# Replacements in a nanobody modelled against CutA

The target was the cation tolerance protein CutA from Colwelliaceae.

Target sequence: MFQLIMCTCPDISNAKLIAKHLIQEKLAACVNIIPNVISVYRWQDNIECDEEIQLIIKTQTDKFNDVASEIKRLHRYDTPEIIAMNIQQGDNSYLNWITESLK

Starting nanobody, numbered sequentially rather than by an antibody scheme: QLQLQESGPGLVKPSETLSLTCTVSGGSITSSDHKWGWIRQPPGKGLEWIGHIFYTGYPSYNPSLENRVTISVDTSKNQFSLKLSSVTAADTAVYYCARIVKERGEHVSVAVRGQGTLVTVSS

Co-folded model of the target and the binder:
């Protein structure tokens, strides 16, 4: 089974560090880094609006805990956003490439 | 109970490097849940986050200081350190080591901190 893991970072250098380590450790086949994301959220009594970086992590479902642990180790925030979405279907050649990349 | 203690010179000459060590007692610096760091309070001003480090050596720094700051960990001594290079009078402050919680945006809180040590930059 295949999975997208979504994680936001405060800056590009933290995003690149996380992405590089996930690939090096074969915890992800590919990580997209999307800059210029506007995050709107409530912090206590205030509505906050920040510019952040979005990671999209392509991997297998059995990697989630290891990916989450590595993100927490490397992330600037103590409680980073780490949420997952199952890949319902994908091109077979691409999905096989994901599998081979994680061996 | 976890305790943090700063040590280092209280007087540093301009253009030299400010160097401080924080000794952690009553607990282990290798806690995987938390980061260790430095904050400072210049005279008459609020607290400024300098940076923090996870015990495996991955630092994060205040962007305004990052070209001059190094934070490192010595797990064998249960210590972490601050080096701030090329200091000027603007770096005169009370320096605190702390167990830091860094949250989204600019939100930083301090779970435990030391007593603080005054460092004066003067010739």
């Amino acid at each position: 089974m295949f999975q997208l893991i979504m994680c936001t970072c405060p800056d590009i250098s933290n995003a690149k560090l996380i992405a590089k380590h996930l690939i090096q450790e074969k915890l992800a086949a590919c990580v997209n880094i999307i800059p210029n994301v506007i995050s709107v959220y409530r912090w206590q009594d205030n509505i906050e609006c920040d510019e952040e970086i979005q990671l999209i992590i392509k991997t297998q479902t059995d990697k989630f805990n290891d990916v989450a642990s590595e993100i927490k180790r490397l992330h600037r925030y103590d409680t980073p956003e780490i949420i997952a979405m199952n890949i319902q279907q994908g091109d077979n050649s691409y999905l096989n490439w994901i599998t081979e990349s994680l061996k | 109970q976890l305790q943090l203690q700063e040590s280092g010179p209280g007087l540093v000459k301009p253009s030299e490097t400010l160097s401080l060590t924080c000794t952690v007692s009553g607990g282990s610096i290798t806690s995987s849940d938390h980061k260790w760091g430095w904050i400072r309070q210049p005279p008459g001003k609020g607290l400024e986050w300098i940076g923090h480090i996870f015990y495996t050596g991955y630092p994060s720094y205040n962007p305004s200081l990052e070209n001059r700051v190094t934070i490192s960990v010595d797990t064998s001594k249960n210590q972490f350190s601050l080096k701030l290079s090329s200091v000027t009078a603007a770096d005169t402050a009370v320096y605190y080591c702390a167990r830091i919680v860094k949250e989204r945006g600019e939100h930083v809180s301090v779970a435990v901190r030391g007593q603080g040590t005054l460092v004066t930059v003067s010739s």

Every structure and effect reported here came from computational prediction, not measurement.

## 1. Y61→D + I100→F

The nanobody's Y61, in CDR2, only grazed target R76, and its I100, in CDR3, only grazed target D78. Y61→D + I100→F was expected to weaken binding, so the starting design remained the best design so far.

The mutant could not be placed reliably on the target. Such faint original contacts did not explain the loss, although either residue may have supported the shape of its loop.

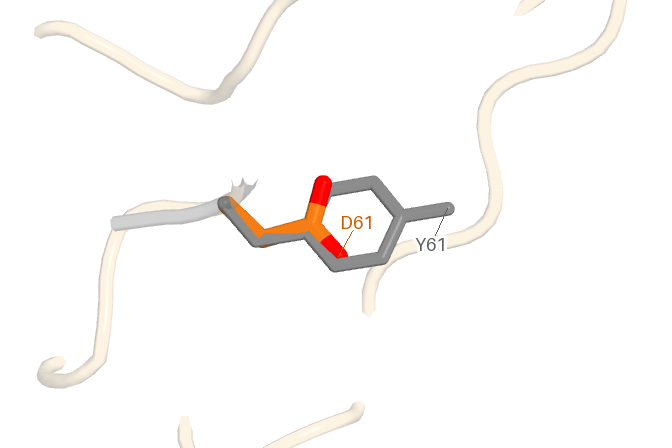
Y61→D overlaid on the earlier pose, old side chain gray and new orange, with no target residue (blue in other close-ups) near enough to draw. Only one of the repeated predictions is pictured each time, with dashes for its possible hydrogen bonds; the description keeps to bonds found in a majority of the models.

## 2. H34→N + F54→Q + T56→D

In CDR2, F54 rested against target R73 and T56 brushed the same residue, while H34 in CDR1 had no steady partner. When the three replacements were examined together, predicted binding was diminished, and they were dropped.

No dependable pose emerged. Exchanging an aromatic ring for a polar amide may have cost useful packing, but that effect could not be separated from the other two.

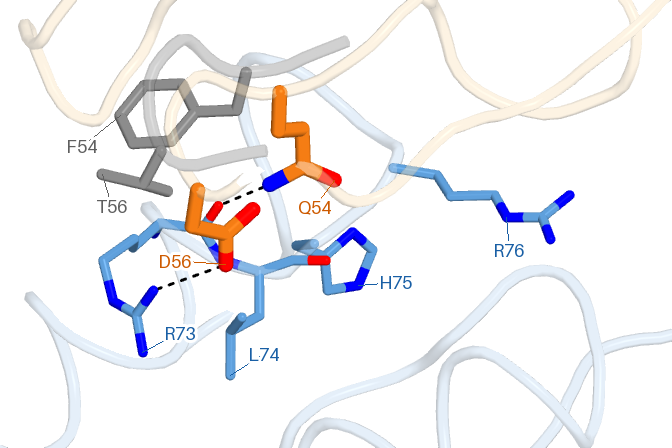
F54→Q + T56→D beside target R73, L74, H75 and R76.

## 3. T56→Q + E103→I

The nanobody's T56 lay at the edge of target R73, and E103, in CDR3, lay against target W43. Modelled binding after T56→Q + E103→I was weaker, and the starting design stayed.

The new contacts were uncertain. Isoleucine might seem a natural neighbour for tryptophan, but its branching near the backbone and its lack of a polar tip may have suited this site poorly.

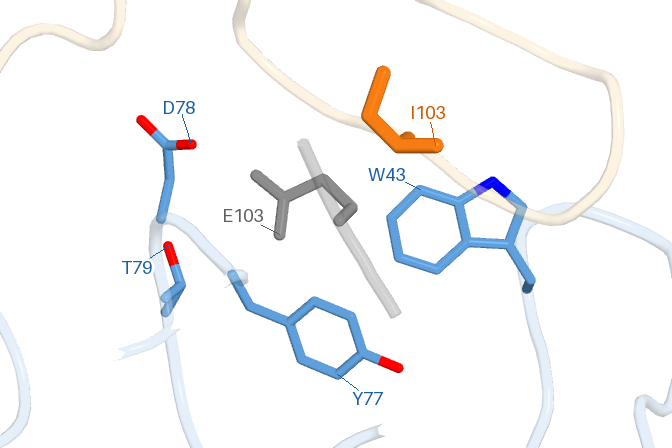
E103→I overlaid on the earlier pose, with target W43, Y77, D78 and T79.

## 4. D33→L + E103→D

D33, in CDR1, made only glancing contact with target D78, while the nanobody's E103 leaned on target W43. Weaker binding was computed for this pair, and neither replacement was kept.

The mutant had no well-defined position on the target. Aspartate keeps glutamate's charge but is one methylene shorter, so reach may have mattered at position 103, unless the new leucine was responsible.

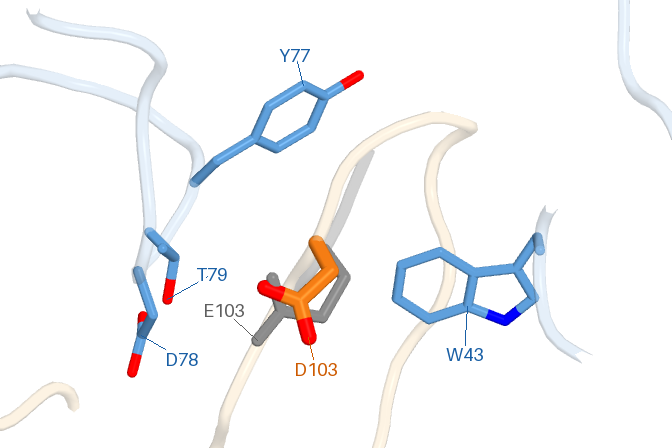
E103→D near target W43, Y77, D78 and T79.

## 5. Y58→N + E103→R

Next came replacements of the nanobody's Y58, which sat against target L17, and E103, the neighbour of target W43. Together they hurt predicted binding and were set aside.

No new contacts could be trusted. Asparagine offers much less packing surface than tyrosine, and arginine reversed the charge at position 103 in an already basic stretch of CDR3. Either could have contributed.

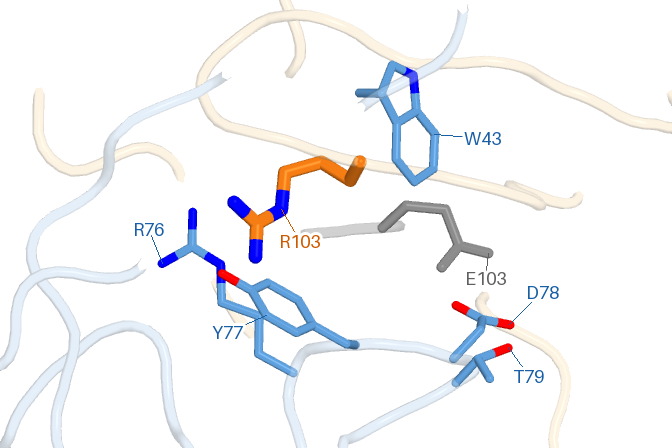
E103→R overlaid on the earlier pose, among target W43, R76, Y77, D78 and T79.

## 6. K35→H + T56→Y + R104→N

The nanobody's K35 hydrogen-bonded to the backbone of target H75 and Y77, and its T56 skimmed target R73. R104, in CDR3, lay against target Y41 and Y77 and formed salt bridges with target E52 and E81. The combination was expected to weaken binding and was not carried forward.

Its pose was unresolved. A short, neutral asparagine could not have reproduced arginine's salt bridges, a plausible cost, though it was not tested alone.

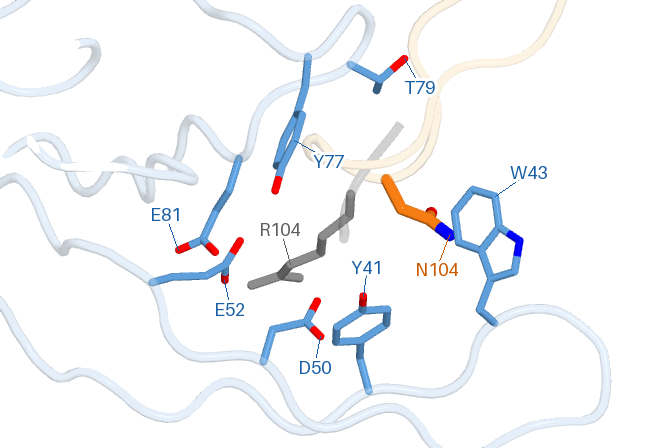
R104→N overlaid on the earlier pose, with target residues including Y41, E52, Y77 and E81.

## 7. K35→T + R104→I

This mutant again replaced K35, which bonded to the target's backbone, and R104, which paired with target E52 and E81. Binding was diminished in the prediction, leaving the starting design in place.

No reliable complex was obtained. Isoleucine could in principle pack against tyrosines, but it offers nothing to glutamates, so the site probably needed more than a hydrophobic side chain.

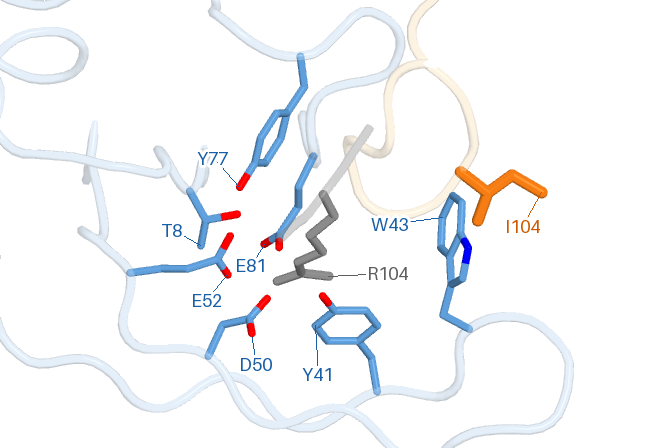
R104→I overlaid on the earlier pose, with target residues including T8, Y41, E52, Y77 and E81.

## 8. H34→K + E103→Q

The nanobody's H34 had no lasting contact with the target, whereas its E103 touched target W43. Predicted binding after H34→K + E103→Q was weaker, and the pair was discarded.

The mutant's placement was uncertain. Glutamine preserves glutamate's size while removing its charge, which hinted that the carboxylate mattered, although the lysine could also have played a part.

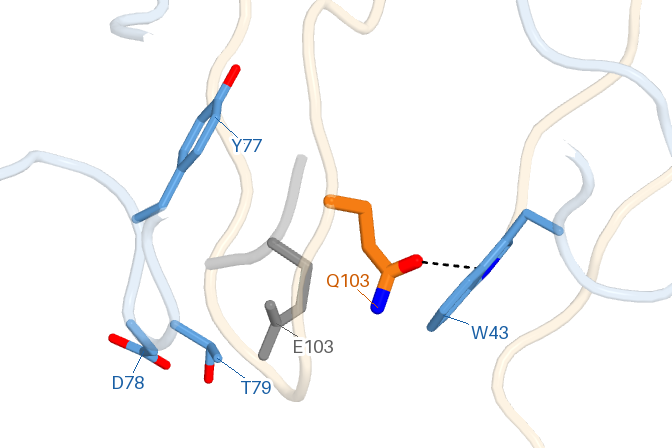
E103→Q alongside target W43, Y77, D78 and T79.

## 9. H34→K + V101→I + K102→V

In the nanobody, H34 lacked a steady partner and V101 packed against target D78. K102 hydrogen-bonded to that aspartate through its backbone, while its positive side chain lay near target R76. Tighter binding was computed for this mutant, which became the best design so far.

V102 kept the backbone bonds and packed against target Y77, I101 still touched target D78, and K34 found no steady partner. The nanobody's S32 and F54 gained packing on target R73 and L74, respectively, while its K35 lost the bond to target H75 and its Y58 left target L17. Trading charge repulsion for hydrophobic contact at position 102 was a likely benefit, but no mutant isolated it.

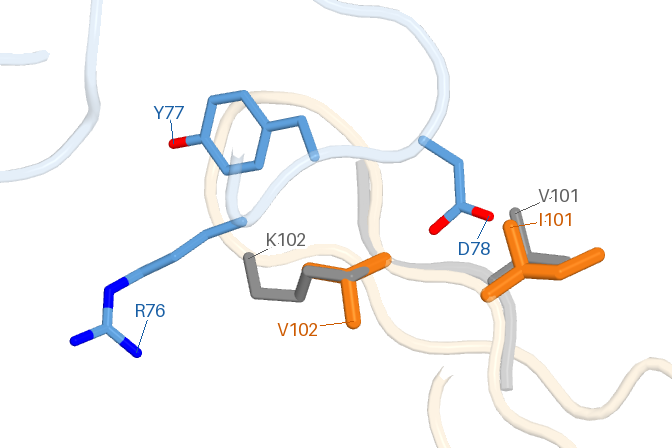
K102→V + V101→I next to target R76, Y77 and D78.

## 10. K35→V + E103→D + G105→D

The nanobody's K35 now packed against target R76, bonded to its backbone and formed a salt bridge with target D78. In CDR3, E103 hydrogen-bonded to target T79, and the backbone of G105 to target Y41 and Y77. Replacing all three hurt modelled binding, so mutant 9 stood.

No convincing pose was found. Valine could not have kept the salt bridge, the shorter D103 may have fallen short of target T79, and D105 may have been repelled by nearby target acids.

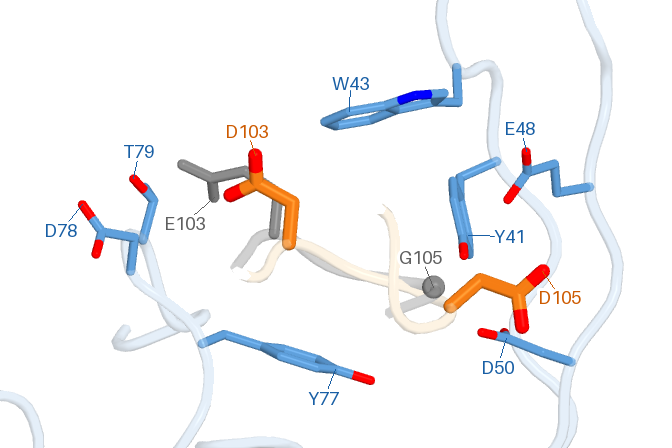
G105→D + E103→D with target residues including Y41, W43, E48, D50 and T79.

## 11. K35→T + F54→M

The nanobody's K35 engaged target R76 and D78, and its F54 lay across target L74, H75 and R76. K35→T + F54→M was expected to improve binding, and this mutant became the best design so far.

M54 covered the same residues as phenylalanine, while T35 scarcely reached target R76 and D78. The neighbouring K34, however, now hydrogen-bonded to the backbone of target K72, H75 and Y77, and the nanobody's S32 lost its packing on target R73. Carbonyls exposed near the end of a helix suit a lysine, and a smaller residue at position 35 may have let K34 reach them. The methionine's share remained unknown.

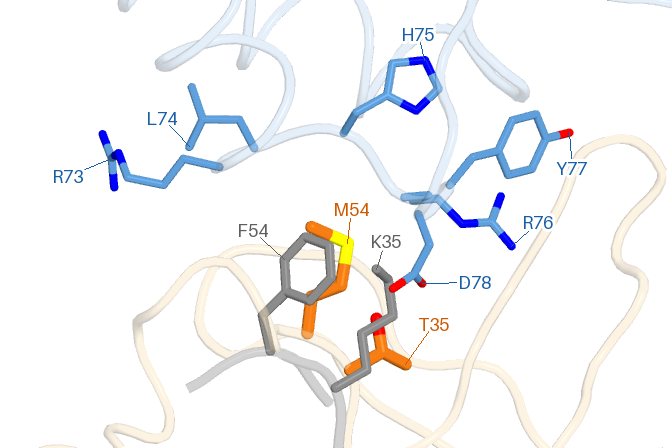
F54→M + K35→T along the target stretch from R73 to D78.

## 12. R104→K + G105→D

In CDR3, R104 hydrogen-bonded to target T8, packed against target Y41 and Y77, and paired with target E52 and E81. The backbone of the adjacent G105 bonded to target Y41. With both replaced, predicted binding was diminished, and mutant 11 was retained.

K104 kept the tyrosine packing and the salt bridge to target E52 but lost target T8 and E81, perhaps because a single amine cannot span as many partners as arginine's broad guanidinium group. D105 touched target D50 and made a backbone bond to target Y77, but its charge sat close to target E48 and D50, probably adding repulsion.

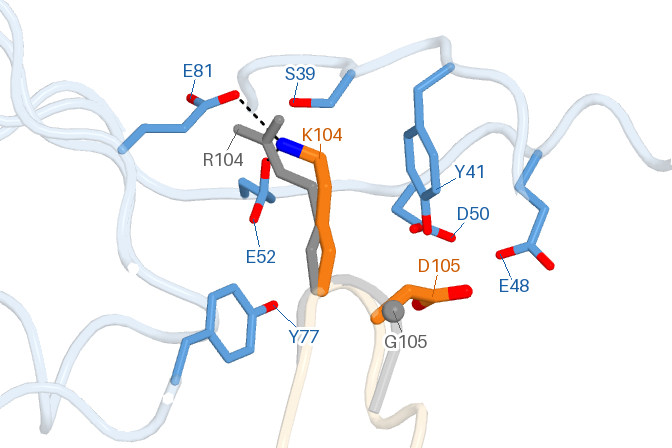
R104→K + G105→D with target residues including Y41, E48, D50, E52, Y77 and E81.

## 13. E103→R + H107→I

Both CDR3 residues rested on target W43. E103 also hydrogen-bonded to the backbone and side chain of target T79, while H107 packed against and hydrogen-bonded to target E48. Modelled binding after these replacements was far weaker, and they were rejected.

The mutant could not be positioned with confidence. Arginine cannot accept hydrogen bonds as glutamate does, and isoleucine's side chain forms none, so polar anchors around the tryptophan were probably lost.

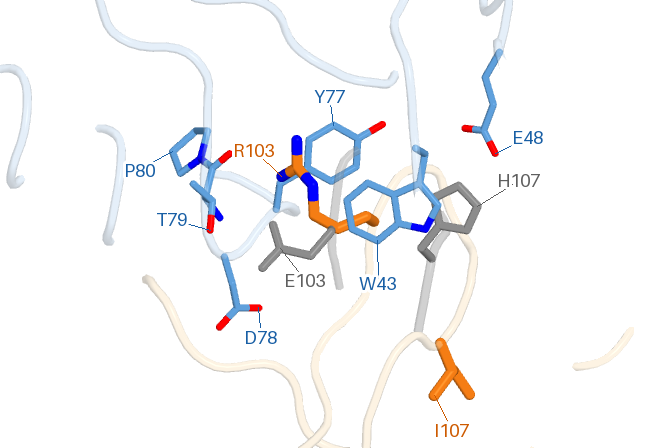
E103→R + H107→I overlaid on the earlier pose, with target residues including W43, E48 and T79.

## 14. E103→D + G105→P

The nanobody's E103 contacted target W43 and T79, and the backbone of its G105 bonded to target Y41. Much weaker binding was computed for E103→D + G105→P, so mutant 11 remained the best design so far.

There was no trustworthy pose to inspect. Proline restricts the backbone and lacks an amide hydrogen, so it may have distorted the loop, while aspartate again shortened the reach at position 103.

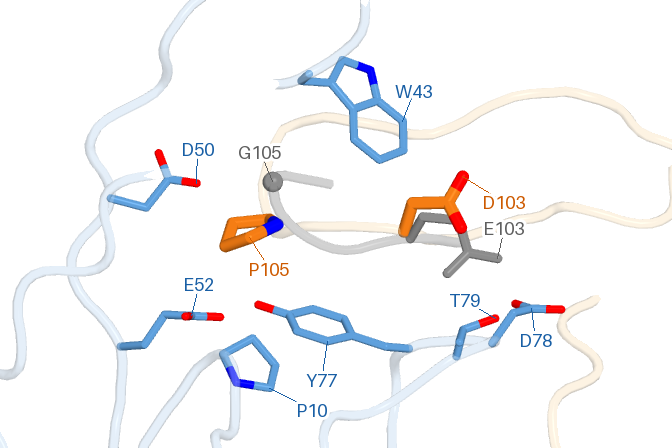
E103→D + G105→P with target residues including W43, D50, Y77 and T79.

## 15. Y55→N + V102→K + E103→M

On the nanobody, Y55 hydrogen-bonded to target R73, V102 engaged target Y77 and D78, and E103 contacted target W43 and T79. These three replacements hurt predicted binding badly, and none was kept.

The resulting contacts were unclear. Lysine may have restored the repulsion with target R76, methionine lacked the carboxylate that held target T79, and asparagine may have been too short to reach target R73.

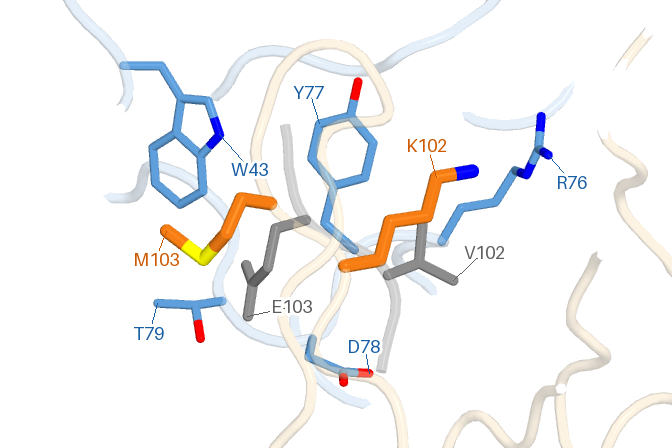
V102→K + E103→M beside target W43, R76, Y77, D78 and T79.

## 16. M54→F + Y55→H

In CDR2, M54 lay across target L74, H75 and R76, and Y55 hydrogen-bonded to target R73. M54→F + Y55→H was expected to improve binding over mutant 11, and both replacements were kept.

F54 covered the same residues as methionine, and H55 bonded to the backbone of target R73. The nanobody's Y58 gained a hydrogen bond to target D11 and packing against target R76, while its E106 lost a salt bridge to that arginine. CDR2 may have settled more snugly, though neither replacement could be credited alone.

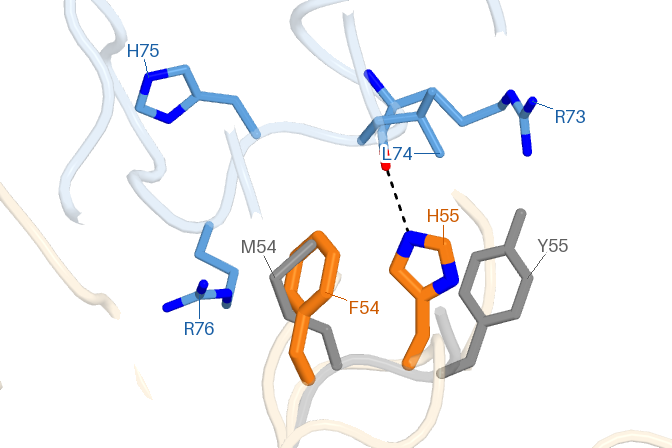
M54→F + Y55→H against target R73, L74, H75 and R76.

## What the predictions favored against CutA

Mutant 16 was the best design overall, with predicted binding far stronger than that of the start. Its net changes were H34→K + K35→T + Y55→H + V101→I + K102→V.

Final sequence: QLQLQESGPGLVKPSETLSLTCTVSGGSITSSDKTWGWIRQPPGKGLEWIGHIFHTGYPSYNPSLENRVTISVDTSKNQFSLKLSSVTAADTAVYYCARIIVERGEHVSVAVRGQGTLVTVSS

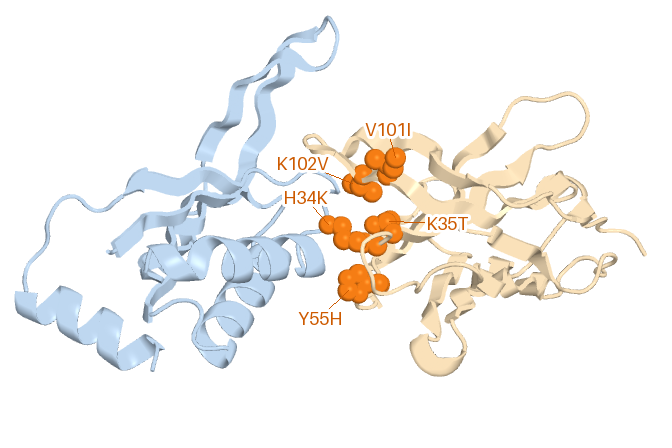
The final complex, with the target pale blue, the nanobody pale orange and side chains that differ from the start as orange spheres.

CDR3 carried much of this confidently modelled interface. The predictions favored hydrophobic residues at 101 and 102 against target D78 and Y77, with the backbone of 102 and the side chain of R99 also holding that aspartate. They favored glutamate at 103 for target W43 and T79, arginine at 104 for target Y41, Y77, E52 and E81, glycine at 105, and histidine at 107 for target W43 and E48.

In the other loops, they favored a lysine at 34 reaching the target's backbone, beside a small residue at 35. A large hydrophobic side chain at 54, histidine at 55 and tyrosine at 58 together covered the target from R73 to R76.

Because replacements always came in groups, the case for any single position was indirect. Even so, the predictions argued against a positive charge at 102, an acid or proline at 105, and every replacement tried at 103 or 104, including those that preserved the charge.